# Mutational analysis of a nanobody designed against HMG-CoA reductase

The target was hydroxymethylglutaryl-CoA reductase from Chloroflexota, possibly a single domain of it. Its site comprised a largely hydrophobic N-terminal segment and helix, a glycine-rich loop, and neighbouring strands and loops.

Target sequence: MITVPPFLLKRLYVKGSLRNNEQGFQFQLKNTLGSGYGNELLPLTLDGKELPKENSYFISDGEEIPFTAVSKERPFTLGMNKTLTVLFKGMTLSEGPHKIGMSFIAEGLGKLSFEVTDLVSSD

Starting nanobody: EVQLLESGGGLVQPGGSLRLSCAASGFTVINYLMSWVRQAPGKGPEWVSGIAAGSGTTYYADSVKGRFTISRDNSKNTLYLQMNSLRAEDTAVYYCAKIGLFAYDKNGNYRGQGTLVTVSS

Backbone model:
């Protein structure tokens, strides 16, 4: 089985993008690595605690797509050099650093995951 | 049909050099995160190096940084790994891999058959 190390995967995360909003909190990903697709998104983690998948969305071109809508038939995609927002509804973050974990299933690679620590941006 | 054909492995003494090649067909290497992964006897796979789609930014595992150089020749659709200052612990089967993460692609993720590198006196 071929694997991709977490240190490489976390380069997808846009450092400094973590912030609260009216619905909860958000952060951004940008595809600087290469083409591909994921066929299942797993629950986010926040400071080691798993968050409900049902409250997690990604936003692309103004459309909110729930994590639960991702499947082999409707895979998660992010075009080269495109940026998208990940939104968690129903929780805001305290000031200071937070550890965000993201995991997904990629066909042929299995489970891929990364963790980053970021500060909540006031803007 | 996606194919990845590794070559260039062999027996080399410690301190020596080898250049691995990976000829790709069925897809365009510039569009994917292309990587080298190795597997030593009795061990799990170890990611060695990668080159990002488009930009060509290179990444290395700490164990090979400074000794190995990944590159690609887009006109030949070929990936390379220049391995210098080889050590016994570099002994492994080396696999070229096409890695799909976050984009439309119906071809999936692939690796080749591998090429054996043996570093021994």
């Amino acid at each position: 089985m071929i694997t991709v190390p977490p240190f490489l995967l976390k380069r997808l995360y846009v450092k400094g993008s973590l912030r609260n909003n009216e619905q909860g909190f958000q952060f951004q990903l940008k595809n600087t690595l290469g083409s591909g697709y994921g066929n299942e998104l797993l629950p986010l983690t926040l400071d080691g605690k798993e968050l409900p998948k049902e409250n997690s969305y990604f936003i692309s071109d103004g459309e909110e797509i729930p994590f639960t809508a991702v499947s082999k038939e409707r895979p998660f995609t992010l075009g080269m050099n495109k940026t998208l927002t990940v939104l968690f509804k129903g929780m805001t973050l305290s000031e200071g650093p937070h550890k965000i974990g993201m995991s997904f299933i990629a066909e042929g690679l299995g489970k891929l995951s990364f963790e980053v620590t970021d500060l909540v941006s006031s803007d | 049909e996606v194919q990845l054909l590794e070559s260039g492995g062999g027996l080399v003494q410690p301190g020596g050099s080898l250049r691995l090649s990976c000829a790709a067909s069925g897809f365009t290497v510039i569009n994917y995160l292309m990587s080298w992964v190795r597997q030593a006897p009795g061990k799990g796979p170890e990611w060695v190096s990668g080159i990002a789609a488009g930009s060509g930014t290179t990444y290395y595992a700490d164990s090979v940084k400074g000794r190995f150089t990944i590159s690609r020749d887009n006109s030949k659709n070929t990936l390379y790994l220049q391995m210098n200052s080889l050590r016994a612990e570099d002994t492994a089967v080396y696999y070229c891999a096409k890695i799909g993460l976050f984009a439309y692609d119906k071809n999936g993720n692939y690796r080749g058959q591998g090429t054996l590198v043996t570093v021994s006196s």

Residues were numbered sequentially along each chain, not by an antibody scheme. All structures and binding changes were computed predictions rather than measurements. Each mutant was made from and compared with the working design, the best design up to that point.

## CDR3 and the helix-facing side of CDR2

Following Gly100Lys and Phe102Leu in CDR3, the target was predicted to be bound less well than by the starting design. Binder Phe102 had rested against target Leu12, Phe76 and Phe104, while Gly100 only grazed the site. The mutant could not be placed reliably, so a smaller hydrophobic anchor and crowding by lysine both remained possible causes.

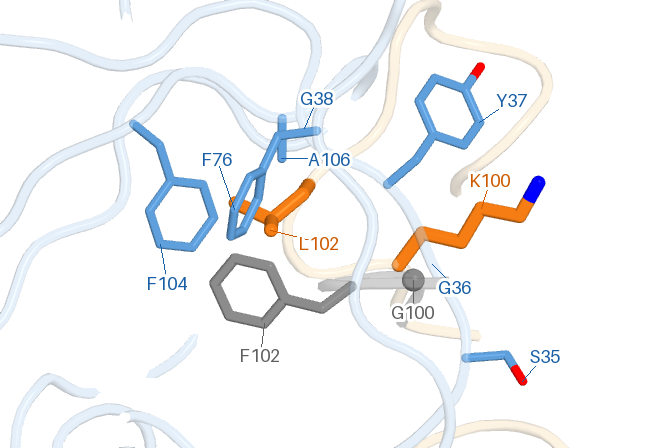
Gly100Lys and Phe102Leu laid onto the earlier pose, with old side chains gray, new ones orange and target residues, including Ser35, Phe76 and Phe104, blue. In every panel, a dashed line is a polar contact in that particular model; some don't hold up in repeat predictions, and the text doesn't count them.

The Tyr59Trp/Gly100Tyr mutant was modelled as roughly affinity-preserving and was not retained. In CDR2, tryptophan kept the tyrosine's contacts with target Leu8, Arg11 and Leu33 and added Phe7. Binder Tyr100 reached target Tyr37, but binder Ala52 lost target Leu33. The larger rings apparently fitted without net benefit.

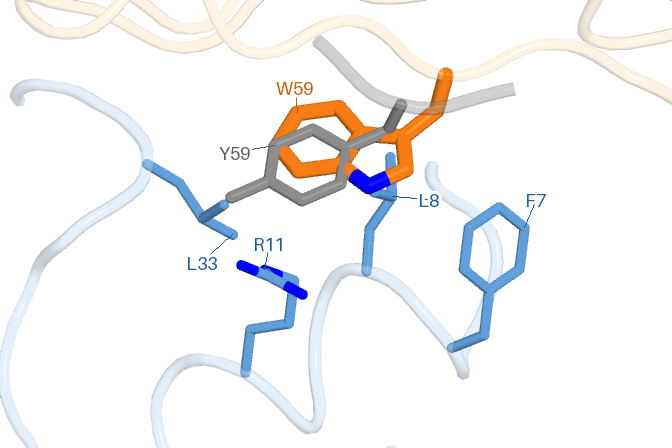
Tyr59Trp beside target Phe7, Leu8, Arg11 and Leu33.

With Leu33Tyr in CDR1 and Leu101Pro in CDR3, the nanobody was expected to bind far less avidly. Binder Leu33 had touched target Leu8, and Leu101 had lain against target Leu9 and Leu33 while bonding to the backbone of Ser35 and Tyr37. No dependable pose emerged. Proline lacks an amide hydrogen and may have disrupted that pairing, although the bulkier tyrosine could also have contributed.

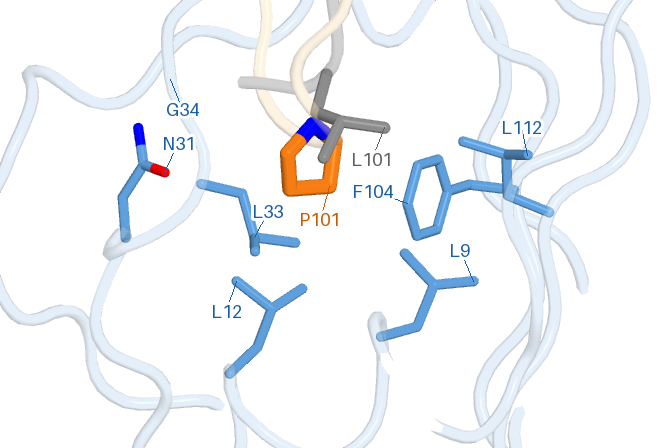
Leu101Pro near target Leu9, Leu12, Leu33 and Gly34.

Against the working design, Tyr59Asp ranked lower for predicted binding. The tyrosine had covered target Leu8, Arg11 and Leu33, whereas the mutant's placement was uncertain. Although aspartate might in principle pair with arginine, this patch seemed to prefer a broad ring to a short, charged side chain.

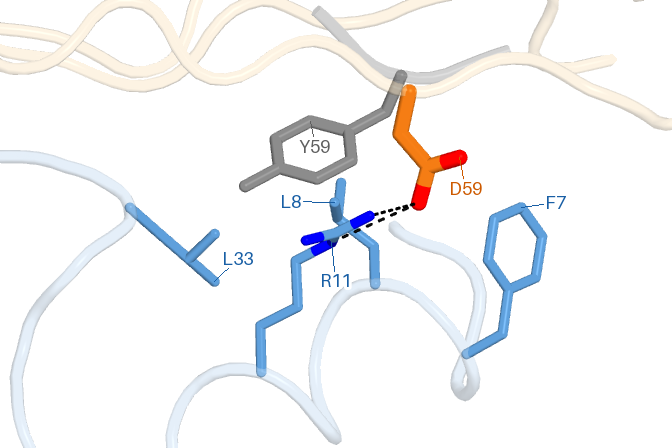
Tyr59Asp beside target Phe7, Leu8, Arg11 and Leu33.

After Asn31Tyr in CDR1 and Ile99Leu in CDR3, predicted binding was about the same, and the working design stood. Binder position 31 bonded to target Ser35 through its backbone, which tyrosine could also supply. Leucine at 99 kept the contact with target Val4 but gave up Ile2.

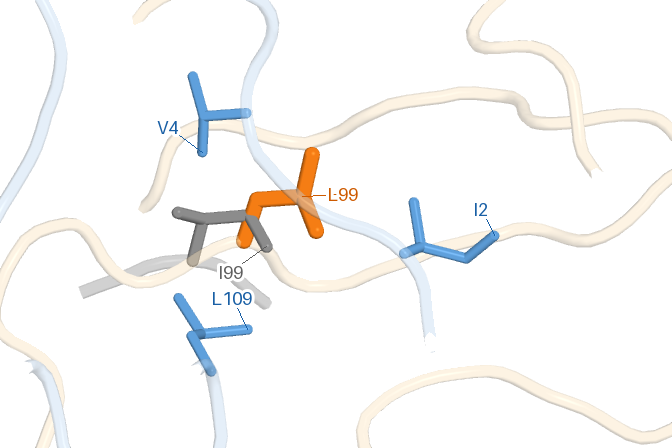
Ile99Leu near target Ile2, Val4 and Leu109.

The Asn31Tyr/Tyr59Asp mutant was computed to be affinity-lowering. It yielded no trustworthy pose in which to follow the former contacts with target Ser35 and the helix. Because Tyr59Asp had been unfavorable alone, loss of that ring was the likelier cause.

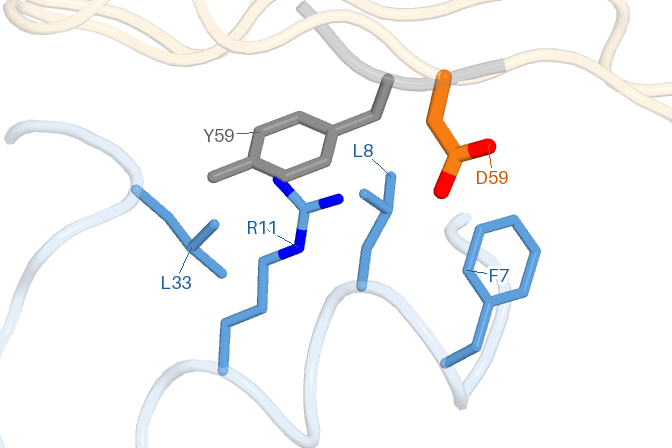
Tyr59Asp with target Phe7, Leu8, Arg11 and Leu33.

## CDR3 and its neighbours along the glycine-rich loop

With Ala103Gly and Asn107Gly in CDR3, the nanobody was expected to bind far more avidly, and this mutant became the working design. Binder Ala103 had lain against target Ser35 and Gly36 and formed backbone hydrogen bonds with Gly36 and Tyr37. Glycine only skimmed the surface, and binder position 107 made no lasting contact before or after. Elsewhere, binder Leu33, Ile99 and Leu101 gained target Val4, Thr3 and Gly34, respectively. Added flexibility may have let CDR3 settle better, but neither glycine was tested alone.

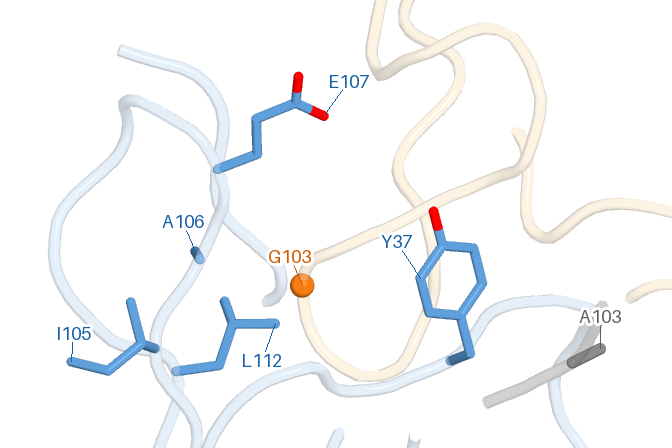
Ala103Gly near target Tyr37, Ala106, Glu107 and Leu112, with the old binder laid onto the new pose.

Compared with this new working design, Ala53Tyr/Phe102Thr ranked far lower for predicted binding. In CDR2, Tyr53 added packing against target Thr32 and Gly34 and hydrogen bonds to the backbone of target Asn31 and Asn81. Thr102 bonded to target Asn31 and Gly36 but lost the aromatic partners Tyr37, Phe76 and Phe104, while binder Tyr104 lost its backbone bond to target Tyr37. The new polar contacts apparently could not replace the aromatic cluster.

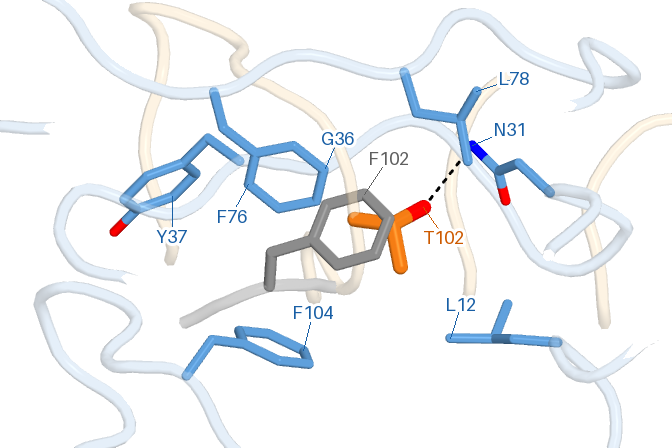
Phe102Thr among target Leu12, Asn31, Tyr37, Phe76, Leu78 and Phe104.

Following Ile99Phe and Asp105Phe, the target was predicted to be bound far more weakly. Phe99 extended the isoleucine's contacts from target Ile2 and Thr3 to Val4 and Leu109. Phe105 met target Gly108, whereas the aspartate had brushed the glycine-rich loop. However, binder Leu101 lost target Gly34, Phe102 lost target Leu12, and Tyr104 lost its backbone bond, suggesting that the added bulk displaced the centre of CDR3.

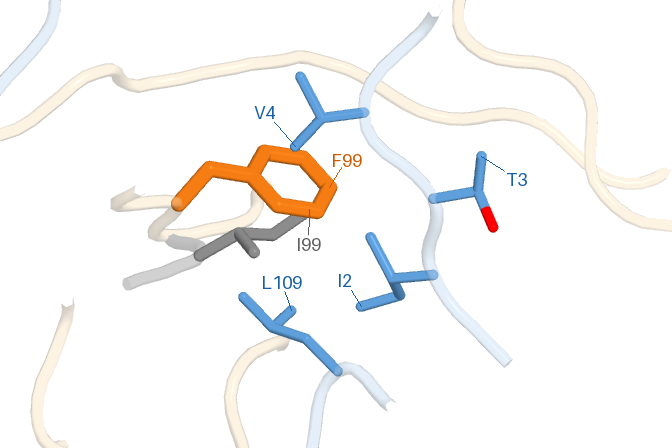
Ile99Phe beside target Ile2, Thr3, Val4 and Leu109.

The Leu33Asp/Leu101Phe mutant was modelled as strongly affinity-lowering. Binder Leu33 had contacted target Val4 and Leu8, and Leu101 had fitted against target Leu9, Leu33 and Gly34. No reliable complex was obtained. A charge on a nonpolar surface, an oversized ring at 101, or both could have been responsible.

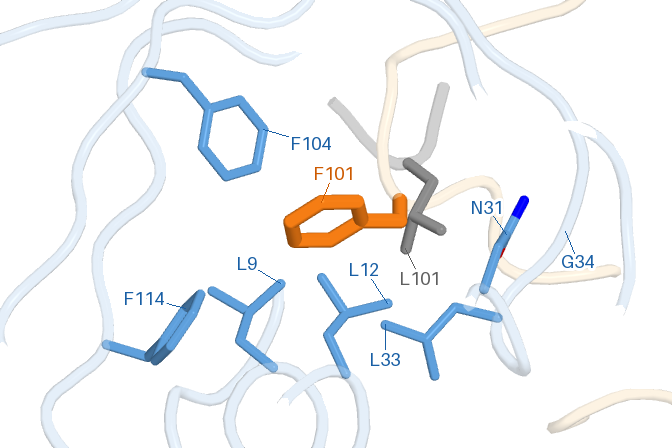
Leu101Phe near target Leu9, Leu12, Leu33 and Phe104.

With Phe102Val and Gly103Glu, the nanobody was expected to bind much less avidly. The pose shifted, and neither new residue held a stable contact, so packing of position 102 against target Leu12, Tyr37, Phe76, Leu78 and Phe104 was lost. Valine was probably too short for that pocket, and glutamate may have been hard to accommodate in place of glycine.

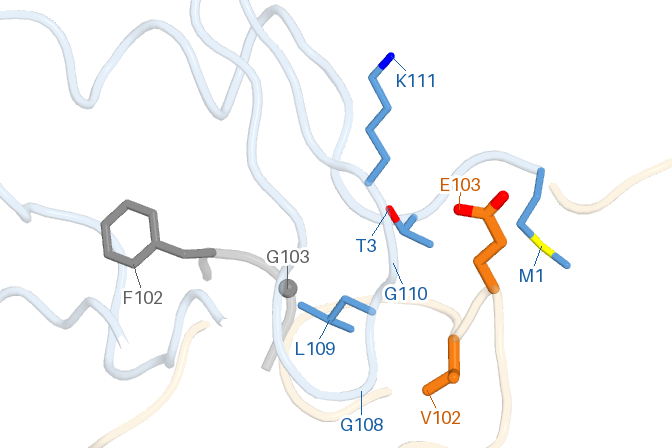
Phe102Val and Gly103Glu with target Met1, Thr3 and Gly108 to Lys111, the old binder laid onto the new pose.

## CDR1, CDR2 and the base of CDR3

Relative to the working design, Gly56Asn/Ile99Leu ranked far lower for predicted binding. Position 56 in CDR2 had no persistent contact in either form. Leu99 exchanged target Ile2 and Thr3 for Val4, and binder Tyr104 lost target Ala106. These modest changes did not explain so large a drop, particularly as Ile99Leu had been tolerated in an earlier combination.

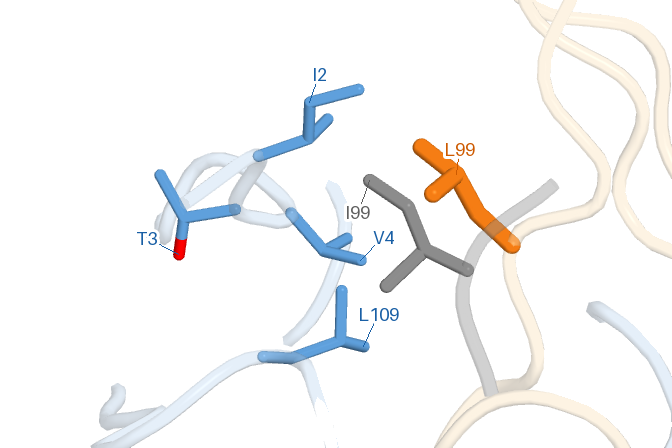
Ile99Leu beside target Ile2, Thr3, Val4 and Leu109.

After Asn31Lys and Gly54Tyr, the target was predicted to be bound better, and both mutations were carried forward. Lys31 preserved the backbone-mediated bonds to target Ser35. In CDR2, Tyr54 reached target Met80, which glycine had not engaged. Binder Pro45 also gained target Ile2, and Tyr59 hydrogen-bonded to target Arg11. Packing of the ring against methionine was a plausible source of the gain, although it was not isolated.

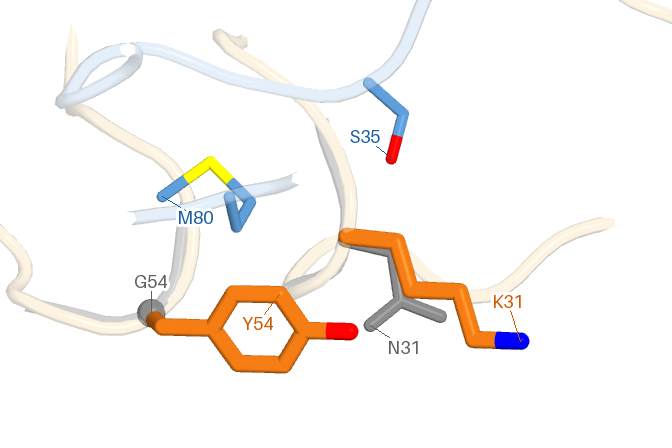
Asn31Lys and Gly54Tyr with target Ser35 and Met80.

Tyr32Gln in CDR1 was computed to be affinity-enhancing and joined the working design. Tyrosine had leaned on target Ser35, whereas glutamine hydrogen-bonded to it, probably a better match for a small polar residue. Binder Ile99 gained contact with target Ile2, and Leu101 with target Leu9 and Leu12. The improvement came even though binder Lys31 lost its bonds to target Ser35 and binder Leu33 lost target Val4.

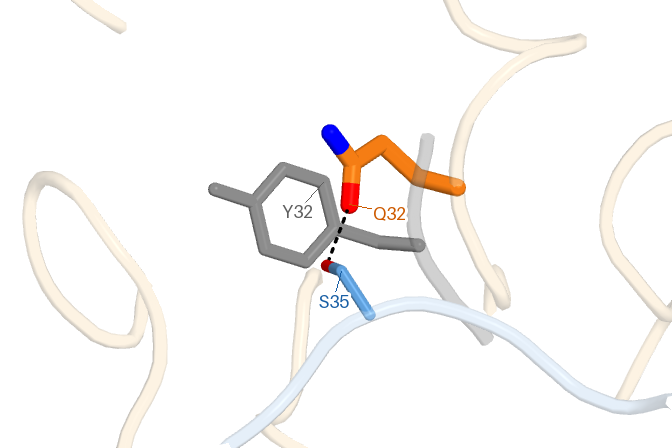
Tyr32Gln beside target Ser35.

## The CDR3 contact surface

With Tyr104Lys, the nanobody was expected to bind far less avidly. The tyrosine had packed against target Tyr37, Asn39 and Ala106 and hydrogen-bonded to the backbone of Tyr37 and Glu107. Lysine made only glancing contact with target Gly36 and Tyr37. Binder Leu33 and Asp105 also lost packing against target Leu8 and Ser35, respectively, suggesting that the ring helped seat the wider interface.

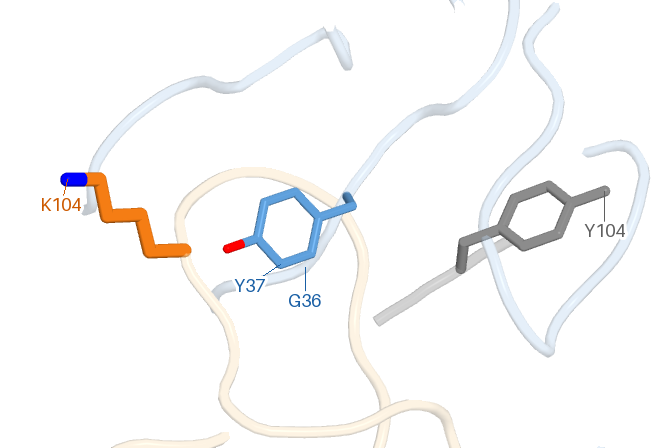
Tyr104Lys near target Gly36 and Tyr37, with the old binder laid onto the new pose.

Benchmarked against the working design, Leu101Ser/Tyr110Glu ranked far lower for predicted binding. Binder Leu101 had nestled among target Leu9, Leu12 and Leu33, while Tyr110 scarcely reached target Met1. The mutant could not be positioned with confidence. A small polar serine in that leucine cluster seemed the likelier problem, though the new charge was not excluded.

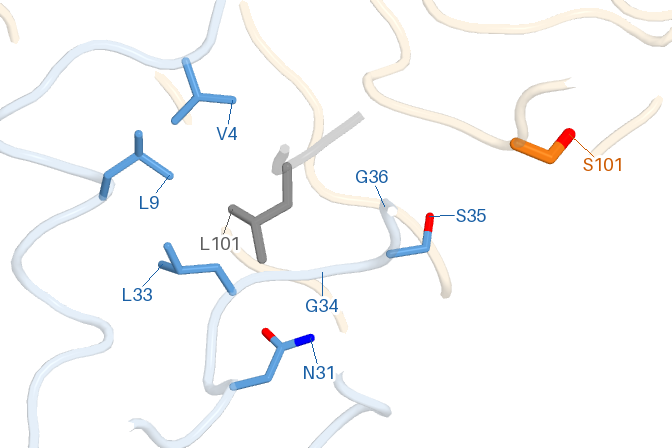
Leu101Ser laid onto the earlier pose, near target Val4, Leu9, Leu33 and Ser35.

Following Ile99Leu and Leu101Ile, the target was predicted to be bound less well. Leu99 kept target Ile2 but lost Thr3. Ile101 retained target Leu12 and the backbone bond to Ser35, but traded target Leu9 and Leu33 for Gly34. Both mutations preserved hydrophobicity, so side-chain branching appeared to matter at one or both positions.

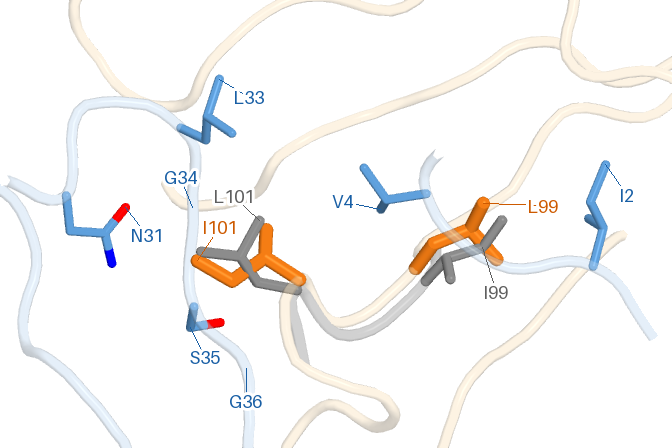
Ile99Leu and Leu101Ile near target Ile2, Val4, Leu33, Gly34 and Ser35.

## The complete interface

The best design carried Asn31Lys, Tyr32Gln, Gly54Tyr, Ala103Gly and Asn107Gly. It ranked far above the start for predicted binding, and its interface was modelled with confidence.

Final sequence: EVQLLESGGGLVQPGGSLRLSCAASGFTVIKQLMSWVRQAPGKGPEWVSGIAAYSGTTYYADSVKGRFTISRDNSKNTLYLQMNSLRAEDTAVYYCAKIGLFGYDKGGNYRGQGTLVTVSS

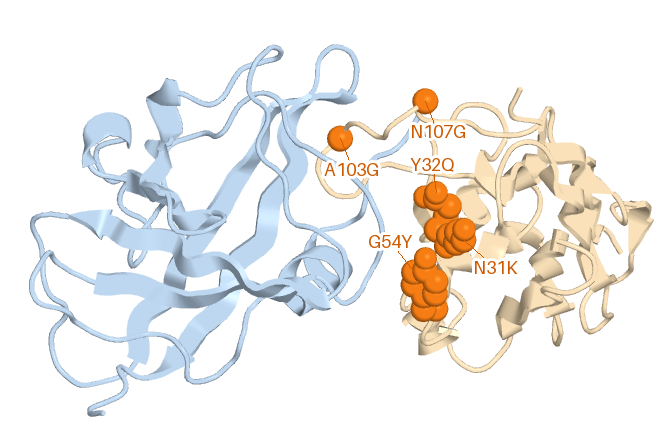
The final complex, with the target pale blue, the binder pale orange and side chains that differ from the start as orange spheres.

The predictions favored a binder with a closely fitted hydrophobic CDR3: Ile99 against target Ile2 and Thr3, Leu101 in the leucine cluster, Phe102 in the aromatic pocket, and Tyr104 across target Tyr37, Asn39 and Ala106. Backbone hydrogen bonds from Leu101 and Tyr104 tied this segment to the glycine-rich loop, and glycines at binder positions 103 and 107 were favored as a pair.

Around that core, the preferred binder covered the target helix with its Leu33, framework Trp47 and an aromatic residue at 59. It offered target Ser35 a hydrogen-bonding glutamine at 32 and, in combination with Lys31, placed Tyr54 against target Met80.

The predictions argued against replacing the rings at binder positions 59 and 104 with charged residues. On the less direct evidence of double mutants, they also disfavored shrinking Phe102, reshaping Leu101 and adding bulk at 99 and 105 together. Extra contacts brought no predicted benefit when they came at the expense of the CDR3 anchors.